Q: A phenylalanine on a helix of the bacterial addiction module toxin RelE sits where both chains of an antibody Fv meet it.

The target is: MVMYKLDFSGQGKKCLQLLDREIGQRIFDKLKWLIENVGSVEHLQLKGKYSGLYKLKVGAYRVIYEIDHNKKVITVHKIGHRRDIYK

The starting binder is: VH: QVQLVQSGAEVRKPGASVTVSCKTSGYTFTDYYIVWVRQAPGQGLEWMGVIDPDDGETYFAQKFKGRVTLTRDTSTSTVFMELSSLRSDDTAIYYCARLLSFSLDSGFTGSAEFWGQGTLVTVSS VL: DIVMTQSPLSLPVTPGEAASISCRSSQSVLRSNAFNLLDWYLQKPGQSPQLLIYLTWFRHTGVPHRFSGSGSGTEFTLKISRVEAEDVGVYYCMQSLRLPTFGQGTKVEIK

Modelled complex:
């Protein structure tokens, strides 16, 4: 199977559950796009504390995610407003 | 644009088999699961089974195990559903559908995003 | 198998009215303490089904904002805030936590 699986860490699930529904909708629309374009997207790498992870920009919000190309899994670790997400 | 185009209506006698094809276009065929759902006249929807077109792995509802076979031809981007030992209550419209671009976990997870136009199979003596 | 039960089975509405459809599952459809694997589909007269809502409340691409889903565990609701003539058809809930199963359908029609 070539289709990527979308997974959420415990923190990622909590973040998603706390989002306003319109923001959550936009984030899932962008995650669907990300999954469909994994091979062609330039994944935006994070540094420091989040080294080895990537960010997805959704308006003023950010999604911190991990890619496992061997297992074909994208794991969302954190979702939040750009002002707050890196602390 | 994603399209799923199914073969035409079929008429069969009880005891026969039928094969319905589902030709896909507008996306990478092997990247998405294809499910089959049927609808008897005036009735609701009934999930039948799913195929992973990449490796041909399948899962079926218990009701259809032993009578339904799902196969695919990657060179034509086509899925085939064969239903054998037909009975009159197999008269239905048969739909193929492609699942969403992702799944949240293992198993049969997935929402049917794009649907074929349906194929009427009529089983009568 | 998880049995999905919809109510009402028939729902006549006047255009511009709100409509609400209930779906109950025989056991929880919650996965990983986070996601209820519950979809809503619409089958317009003479057409194939189309996905409206997935994972309880996410709208599929192109679905108007007047459609919203809610619920958790075993009880789910689809709401249409202002029904339009194009919304007529049969609405089905479906769970995919286990072998997928549909509700019986709710026929929405203009009275």
């Amino acid at each position: 199977m070539v289709m990527y699986k979308l997974d959420f860490s415990g923190q990622g699930k909590k973040c998603l559950q706390l989002l306003d529904r319109e923001i959550g909708q936009r984030i899932f629309d962008k995650l669907k796009w990300l999954i469909e374009n994994v091979g062609s997207v330039e994944h935006l790498q994070l540094k420091g504390k989040y080294s080895g992870l990537y960010k997805l920009k959704v308006g003023a919000y950010r999604v911190i995610y991990e890619i496992d190309h061997n297992k074909k899994v994208i794991t969302v670790h954190k979702i939040g407003h750009r002002r707050d997400i890196y602390k | 644009q994603v399209q799923l185009v199914q073969s035409g209506a079929e008429v069969r006698k009880p005891g026969a088999s039928v094969t319905v094809s589902c030709k896909t276009s507008g996306y990478t065929f092997t990247d998405y699961y294809i499910v089959w759902v049927r609808q008897a006249p005036g009735q609701g929807l009934e999930w039948m089974g799913v195929i992973d077109p990449d490796d041909g792995e399948t899962y079926f509802a218990q009701k259809f195990k032993g009578r339904v076979t799902l196969t695919r031809d990657t060179s034509t981007s086509t899925v085939f559903m064969e239903l054998s030992s037909l009975r009159s209550d197999d008269t239905a419209i048969y739909y193929c559908a492609r699942l969403l671009s992702f799944s949240l976990d293992s198993g049969f997870t997935g929402s049917a995003e794009f649907w074929g136009q349906g194929t009427l199979v009529t089983v009568s003596s | 198998d998880i049995v999905m039960t919809q109510s009402p089975l028939s729902l006549p509405v006047t255009p511009g009215e709100a409509a609400s459809i209930s779906c109950r599952s025989s056991q929880s459809v919650l996965r990983s303490n986070a996601f209820n694997l519950l979809d809503w589909y619409l089958q317009k007269p003479g057409q194939s089904p189309q996905l409206l809502i997935y994972l309880t409340w996410f709208r599929h691409t192109g679905v108007p904002h007047r459609f919203s889903g809610s619920g958790s565990g075993t009880e789910f609701t689809l709401k249409i805030s202002r029904v339009e003539a194009e919304d007529v058809g049969v609405y089905y809930c479906m769970q995919s936590l286990r072998l997928p199963t549909f509700g019986q359908g709710t026929k929405v029609e203009i009275k």

How do they fit together?

A: That residue, target Phe28, touches heavy Phe102 and light Phe35, Leu55 and Phe58, with each chain numbered sequentially. CDR-H3 also lies against a target strand, making a backbone hydrogen bond with its Leu6. All structures and binding outcomes here are computed predictions, not measurements.

Q: Should heavy Asp31 to Asn with heavy Leu104 to Lys count as a gain of binding?

A: No, it is predicted to lose binding against the start, our reference. In CDR-H1, Asn31 gains hydrogen bonds to target Met3 and Lys5, but CDR-H3 position 104 lets go of target Leu6 and Phe8, and the pose shifts. A charge may suit that nonpolar patch poorly.

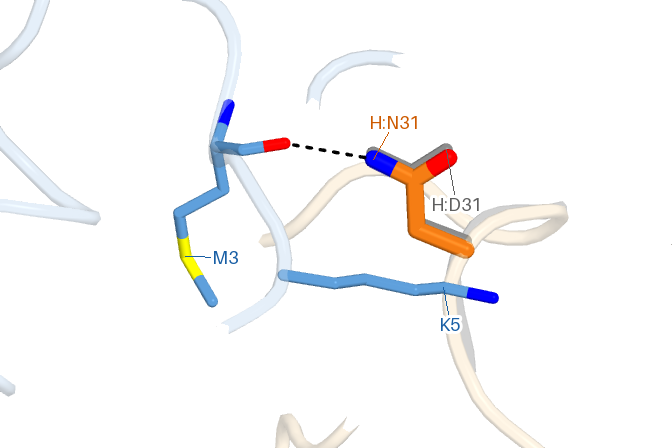
Heavy Asp31 to Asn, with the old binder laid onto the new pose, the old side chain gray, the new one orange, and target Met3 and Lys5 blue. The close-ups each come from a single predicted structure, whose polar contacts are dashed; the text follows the consensus of the predictions, so the two can differ.

Q: Say we change light Phe58 to Tyr and light Arg59 to Ser. Gain, loss or no real change?

A: A predicted loss. In CDR-L2, Tyr58 keeps the ring's contacts and adds target Gly24, which light Trp57 loses. Light Ser59 retains the backbone hydrogen bond to target Gln25 but not the salt bridge to Glu22, a plausible cost.

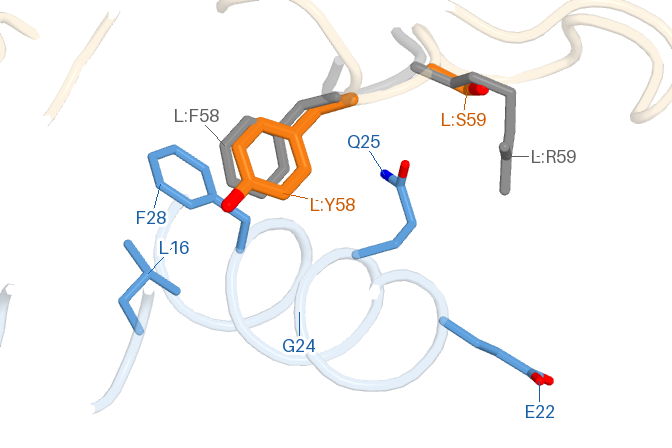
Light Phe58 to Tyr and Arg59 to Ser, near target Glu22, Gln25 and Phe28.

Q: Heavy Ser106 to Gln with light Phe58 to Leu would impair recognition. True?

A: Not true; predicted recognition improves, and this becomes the reference. The smaller light Leu58 still rests against target Gln25 and Phe28, while heavy Gln106, like the serine, only grazes the target. CDR-H1 gains contact with target Met3, but neither substitution can take sole credit.

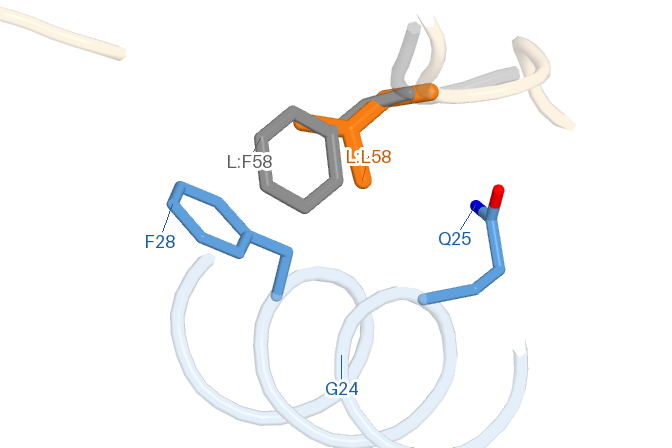
Light Phe58 to Leu, beside target Gly24, Gln25 and Phe28.

Q: How would you rate heavy Ala112 to Leu?

A: Most likely beneficial, by prediction, and it is carried forward. Neither side chain at this CDR-H3 position steadily touches the target, so the effect is probably indirect. Heavy Asp105 switches its salt bridge from target Lys13 to Lys5 and escapes the like charge of target Asp7, suggesting that the loop settles differently.

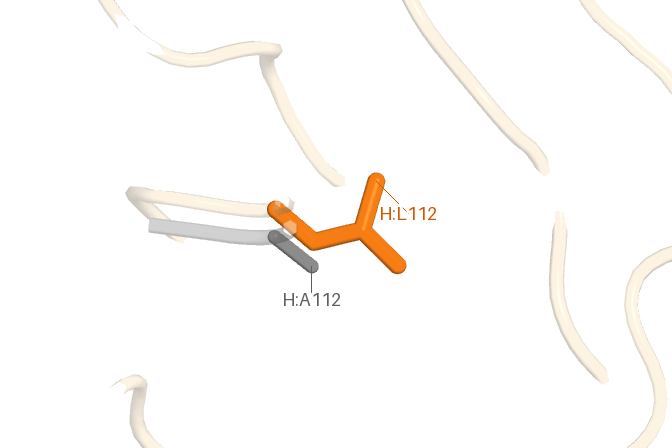
Heavy Ala112 to Leu, with no target residue close enough to draw.

Q: Is the variant with heavy Thr30 to Ser, heavy Phe102 to Met and light Phe35 to Arg predicted to bind more strongly?

A: No, far more weakly, and it cannot be placed reliably. In the reference, heavy Phe102 covers target Leu6, Lys32 and Ile35, and light Phe35 covers target Phe8 and Leu16. Losing both rings probably matters more than changing heavy Thr30, which only brushes target Met1.

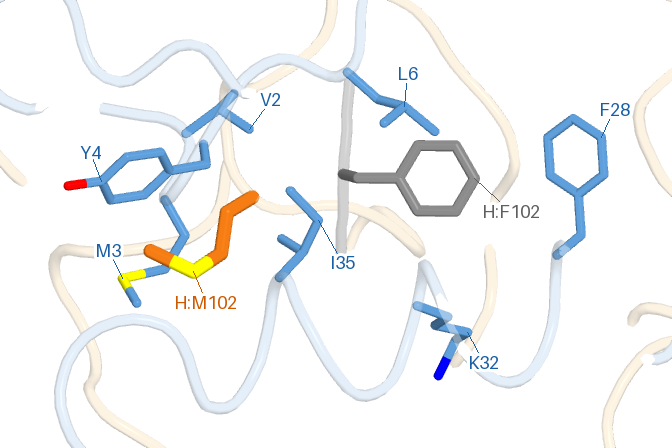
Heavy Phe102 to Met, laid onto the earlier design's pose, near target Leu6, Phe28, Lys32 and Ile35.

Q: Does heavy Ser101 to Ala with heavy Leu104 to Lys gain binding?

A: No, predicted binding falls sharply. Heavy Ala101 still touches target Glu36 but lacks the hydroxyl to hydrogen-bond with it. Heavy Lys104 keeps contact with target Leu6 this time, yet heavy Ser103 loses its backbone bond to that residue.

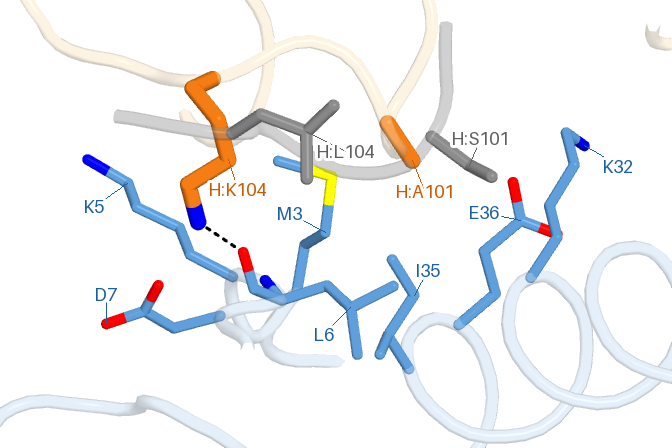
Heavy Ser101 to Ala and Leu104 to Lys, near target Leu6 and Glu36.

Q: Suppose we combine heavy Ser101 to Ile, light Ser32 to Gly and light Arg59 to Phe. Gain, loss or neither?

A: A computed loss. Light Gly32 keeps its backbone bond to target Lys13. Heavy Ile101 and light Phe59 add packing against target Ile35 and Gln25, but give up the Glu36 hydrogen bond and Glu22 salt bridge. Heavy Asp105 loses its bridge too, and packing apparently does not compensate.

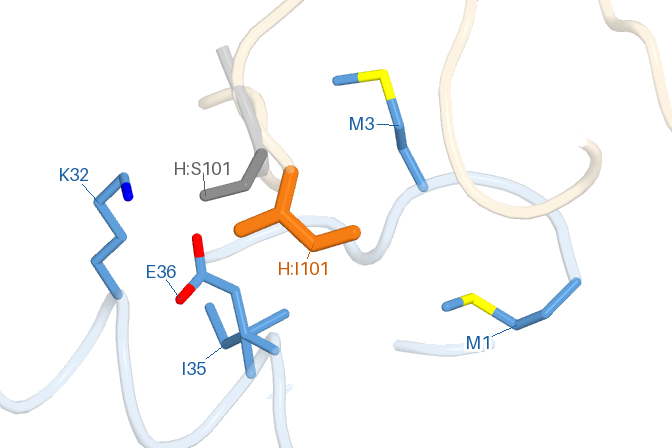
Heavy Ser101 to Ile, near target Ile35 and Glu36.

Q: Heavy Asp52 to Glu, heavy Ser101 to Asp and light Leu58 to Met together would impair recognition. True?

A: True, severely so in the prediction, with no reliable pose to inspect. Heavy Asp101 could repel target Glu36, and lengthening heavy Asp52 could disturb its hydrogen bond to the target's Met1 backbone. Whether light Met58 still suits target Phe28 is unknown.

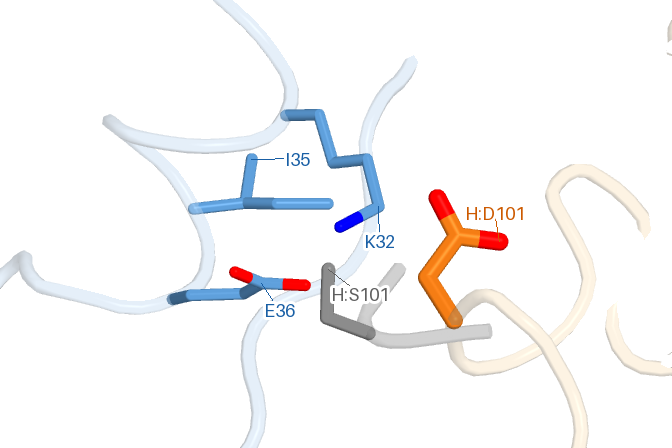
Heavy Ser101 to Asp, with target Lys32, Ile35 and Glu36.

Q: Rate heavy Asp105 to His with light Leu58 to Phe.

A: Very harmful to predicted binding, most likely. Heavy His105 only skims target Lys5, where the aspartate forms a salt bridge. The restored light Phe58 touches the same residues as leucine, so the lost charge is the more visible suspect, though both may contribute.

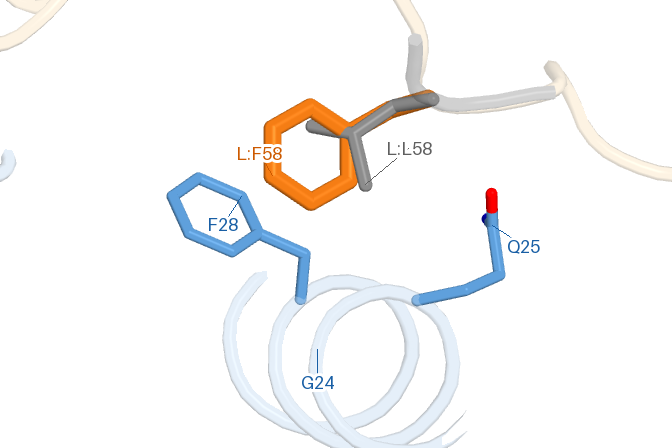
Light Leu58 to Phe, beside target Gly24, Gln25 and Phe28.

Q: Is heavy Asp105 to Tyr with light Leu55 to Asn predicted to bind more strongly?

A: No, it is expected to bind far more weakly. Tyrosine likewise forfeits the bridge to target Lys5, and light Asn55 loses the leucine's faint contact with target Phe28.

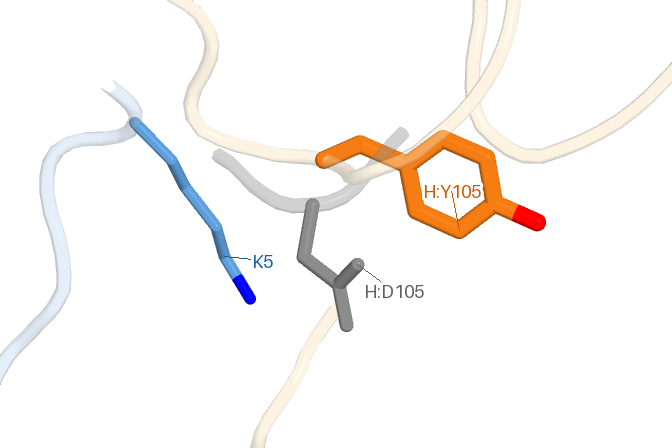
Heavy Asp105 to Tyr, with target Lys5.

Q: Should light Ala34 to Val be considered a gain-of-binding variant?

A: No, predicted binding is neutral, so the reference stays. The larger CDR-L1 side chain reaches target Gln17 as well as Lys13, but light Ser32 loses its backbone bond to the latter, perhaps an even trade.

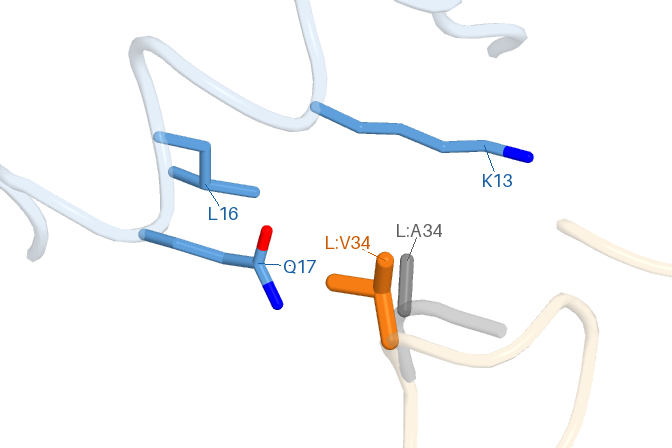
Light Ala34 to Val, near target Lys13, Leu16 and Gln17.

Q: Say we change heavy Leu104 to Arg and light Leu55 to Gly. Gain, loss or no real change?

A: A large predicted loss. The two positions lose touch with target Leu6 and Phe28 respectively, and heavy Ser103's backbone bond and heavy Asp105's salt bridge disappear. A positive charge here may again unsettle CDR-H3.

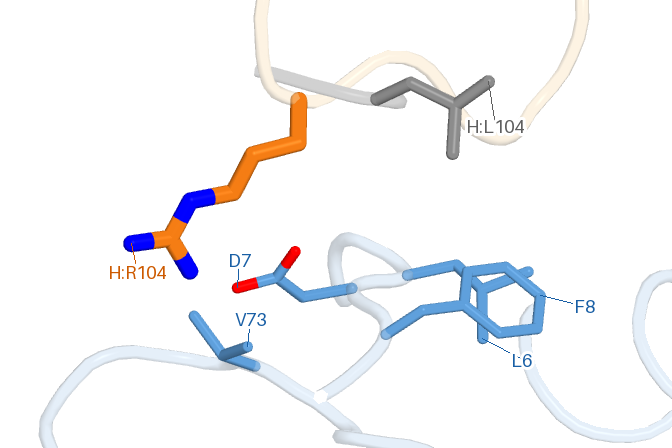
Heavy Leu104 to Arg, near target Leu6, Asp7, Phe8 and Val73.

Q: Heavy Asp31 to Gln with heavy Ser103 to Phe would impair recognition. True?

A: Not true; modelled recognition stays steady, and the reference stands. Heavy Gln31 still touches target Met3 but loses the backbone bond. Heavy Phe103 trades its own backbone bond for packing against target Leu6 and Phe8, while heavy Ser101 moves from target Glu36 to Lys5.

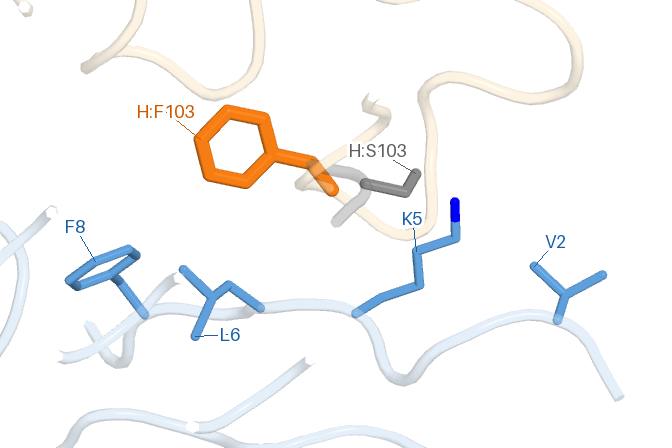
Heavy Ser103 to Phe, near target Lys5, Leu6 and Phe8.

Q: How do heavy Asp31 to Asn, heavy Ser103 to Leu and light Ala34 to Val rate together?

A: Most likely beneficial to predicted binding, making this the reference. Heavy Leu103 lies against target Leu6, heavy Phe102 takes over the backbone bond there, and heavy Ser101 hydrogen-bonds to target Lys5 instead of Glu36. Heavy position 31 moves from target Met3 to Val2, and light Val34 stays on target Lys13. The rearranged strand pairing may explain the gain, but no variant isolates it.

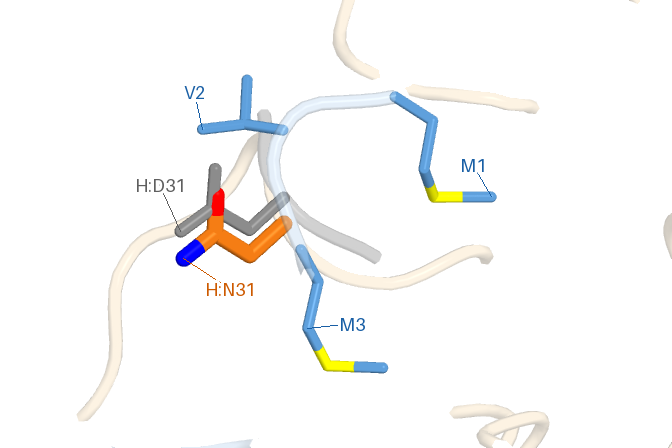
Heavy Asp31 to Asn, near target Met1, Val2 and Met3.

Q: Is heavy Tyr33 to Trp predicted to bind more strongly?

A: No, the prediction is comparable, and it is not kept. The bulkier CDR-H1 ring loses steady contact with target Met1, suggesting that this contact contributes little.

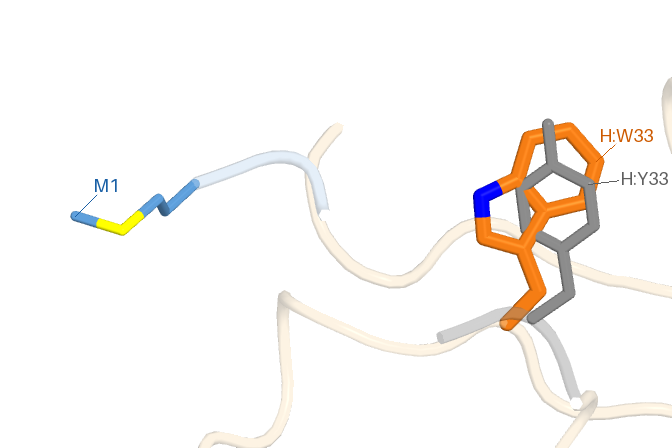
Heavy Tyr33 to Trp, with target Met1.

Q: Does light Ser32 to Trp with light Leu58 to Asn gain binding?

A: No, predicted binding drops greatly. Light Trp32 lies against target Asp7 and Lys13, where serine hardly reaches, and light Asn58 keeps target Phe28 but loses Gln25. A polar amide may fit poorly beside that ring, though the contacts do not explain so large a drop.

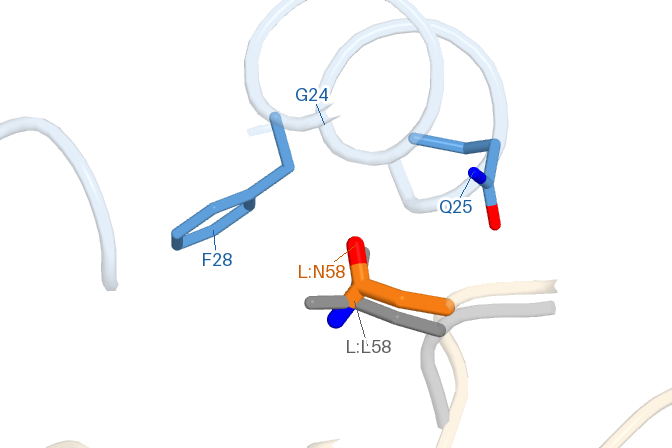
Light Leu58 to Asn, beside target Gly24, Gln25 and Phe28.

Q: Which design comes out best overall?

A: The one carrying heavy Asp31 to Asn, Ser103 to Leu, Ser106 to Gln and Ala112 to Leu, with light Ala34 to Val and Phe58 to Leu. It is predicted to bind far better than the start, with a confidently modelled interface.

Its sequence is: VH: QVQLVQSGAEVRKPGASVTVSCKTSGYTFTNYYIVWVRQAPGQGLEWMGVIDPDDGETYFAQKFKGRVTLTRDTSTSTVFMELSSLRSDDTAIYYCARLLSFLLDQGFTGSLEFWGQGTLVTVSS VL: DIVMTQSPLSLPVTPGEAASISCRSSQSVLRSNVFNLLDWYLQKPGQSPQLLIYLTWLRHTGVPHRFSGSGSGTEFTLKISRVEAEDVGVYYCMQSLRLPTFGQGTKVEIK

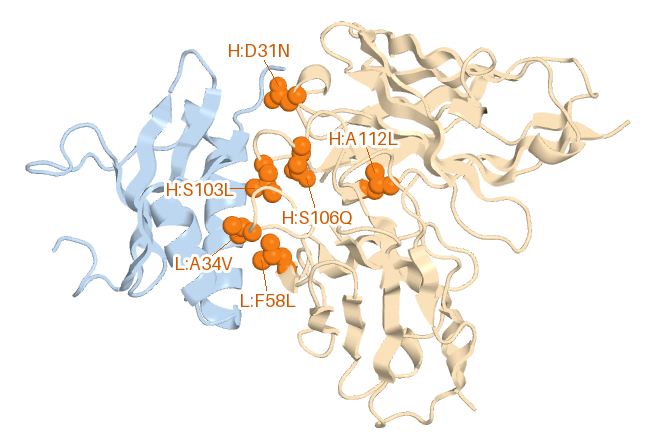
The final complex, with the target pale blue, the binder pale orange and side chains that differ from the start as orange spheres.

Q: What does this target want from a binder?

A: The predictions favor nonpolar cover for target Leu6, Phe8, Leu16 and Phe28: aromatic rings at heavy 102 and light 35 and 57, and leucines at heavy 103 and light 58. They also favor backbone pairing with target Leu6, finally supplied by heavy Phe102 and Leu104, and a leucine at heavy 112, away from direct contact.

Around that core, they favor a small hydrogen-bonding serine at heavy 101, while heavy Glu113 pairs with target Lys32. Heavy Asp105 and light Arg59 seem worth keeping, although their salt bridges are not among the final design's main contacts.

They disfavor a positive charge at heavy 104, a small polar residue at light 58, and replacing heavy Phe102, light Phe35 or light Leu55. Each of those warnings comes from combined substitutions, so it remains an inference.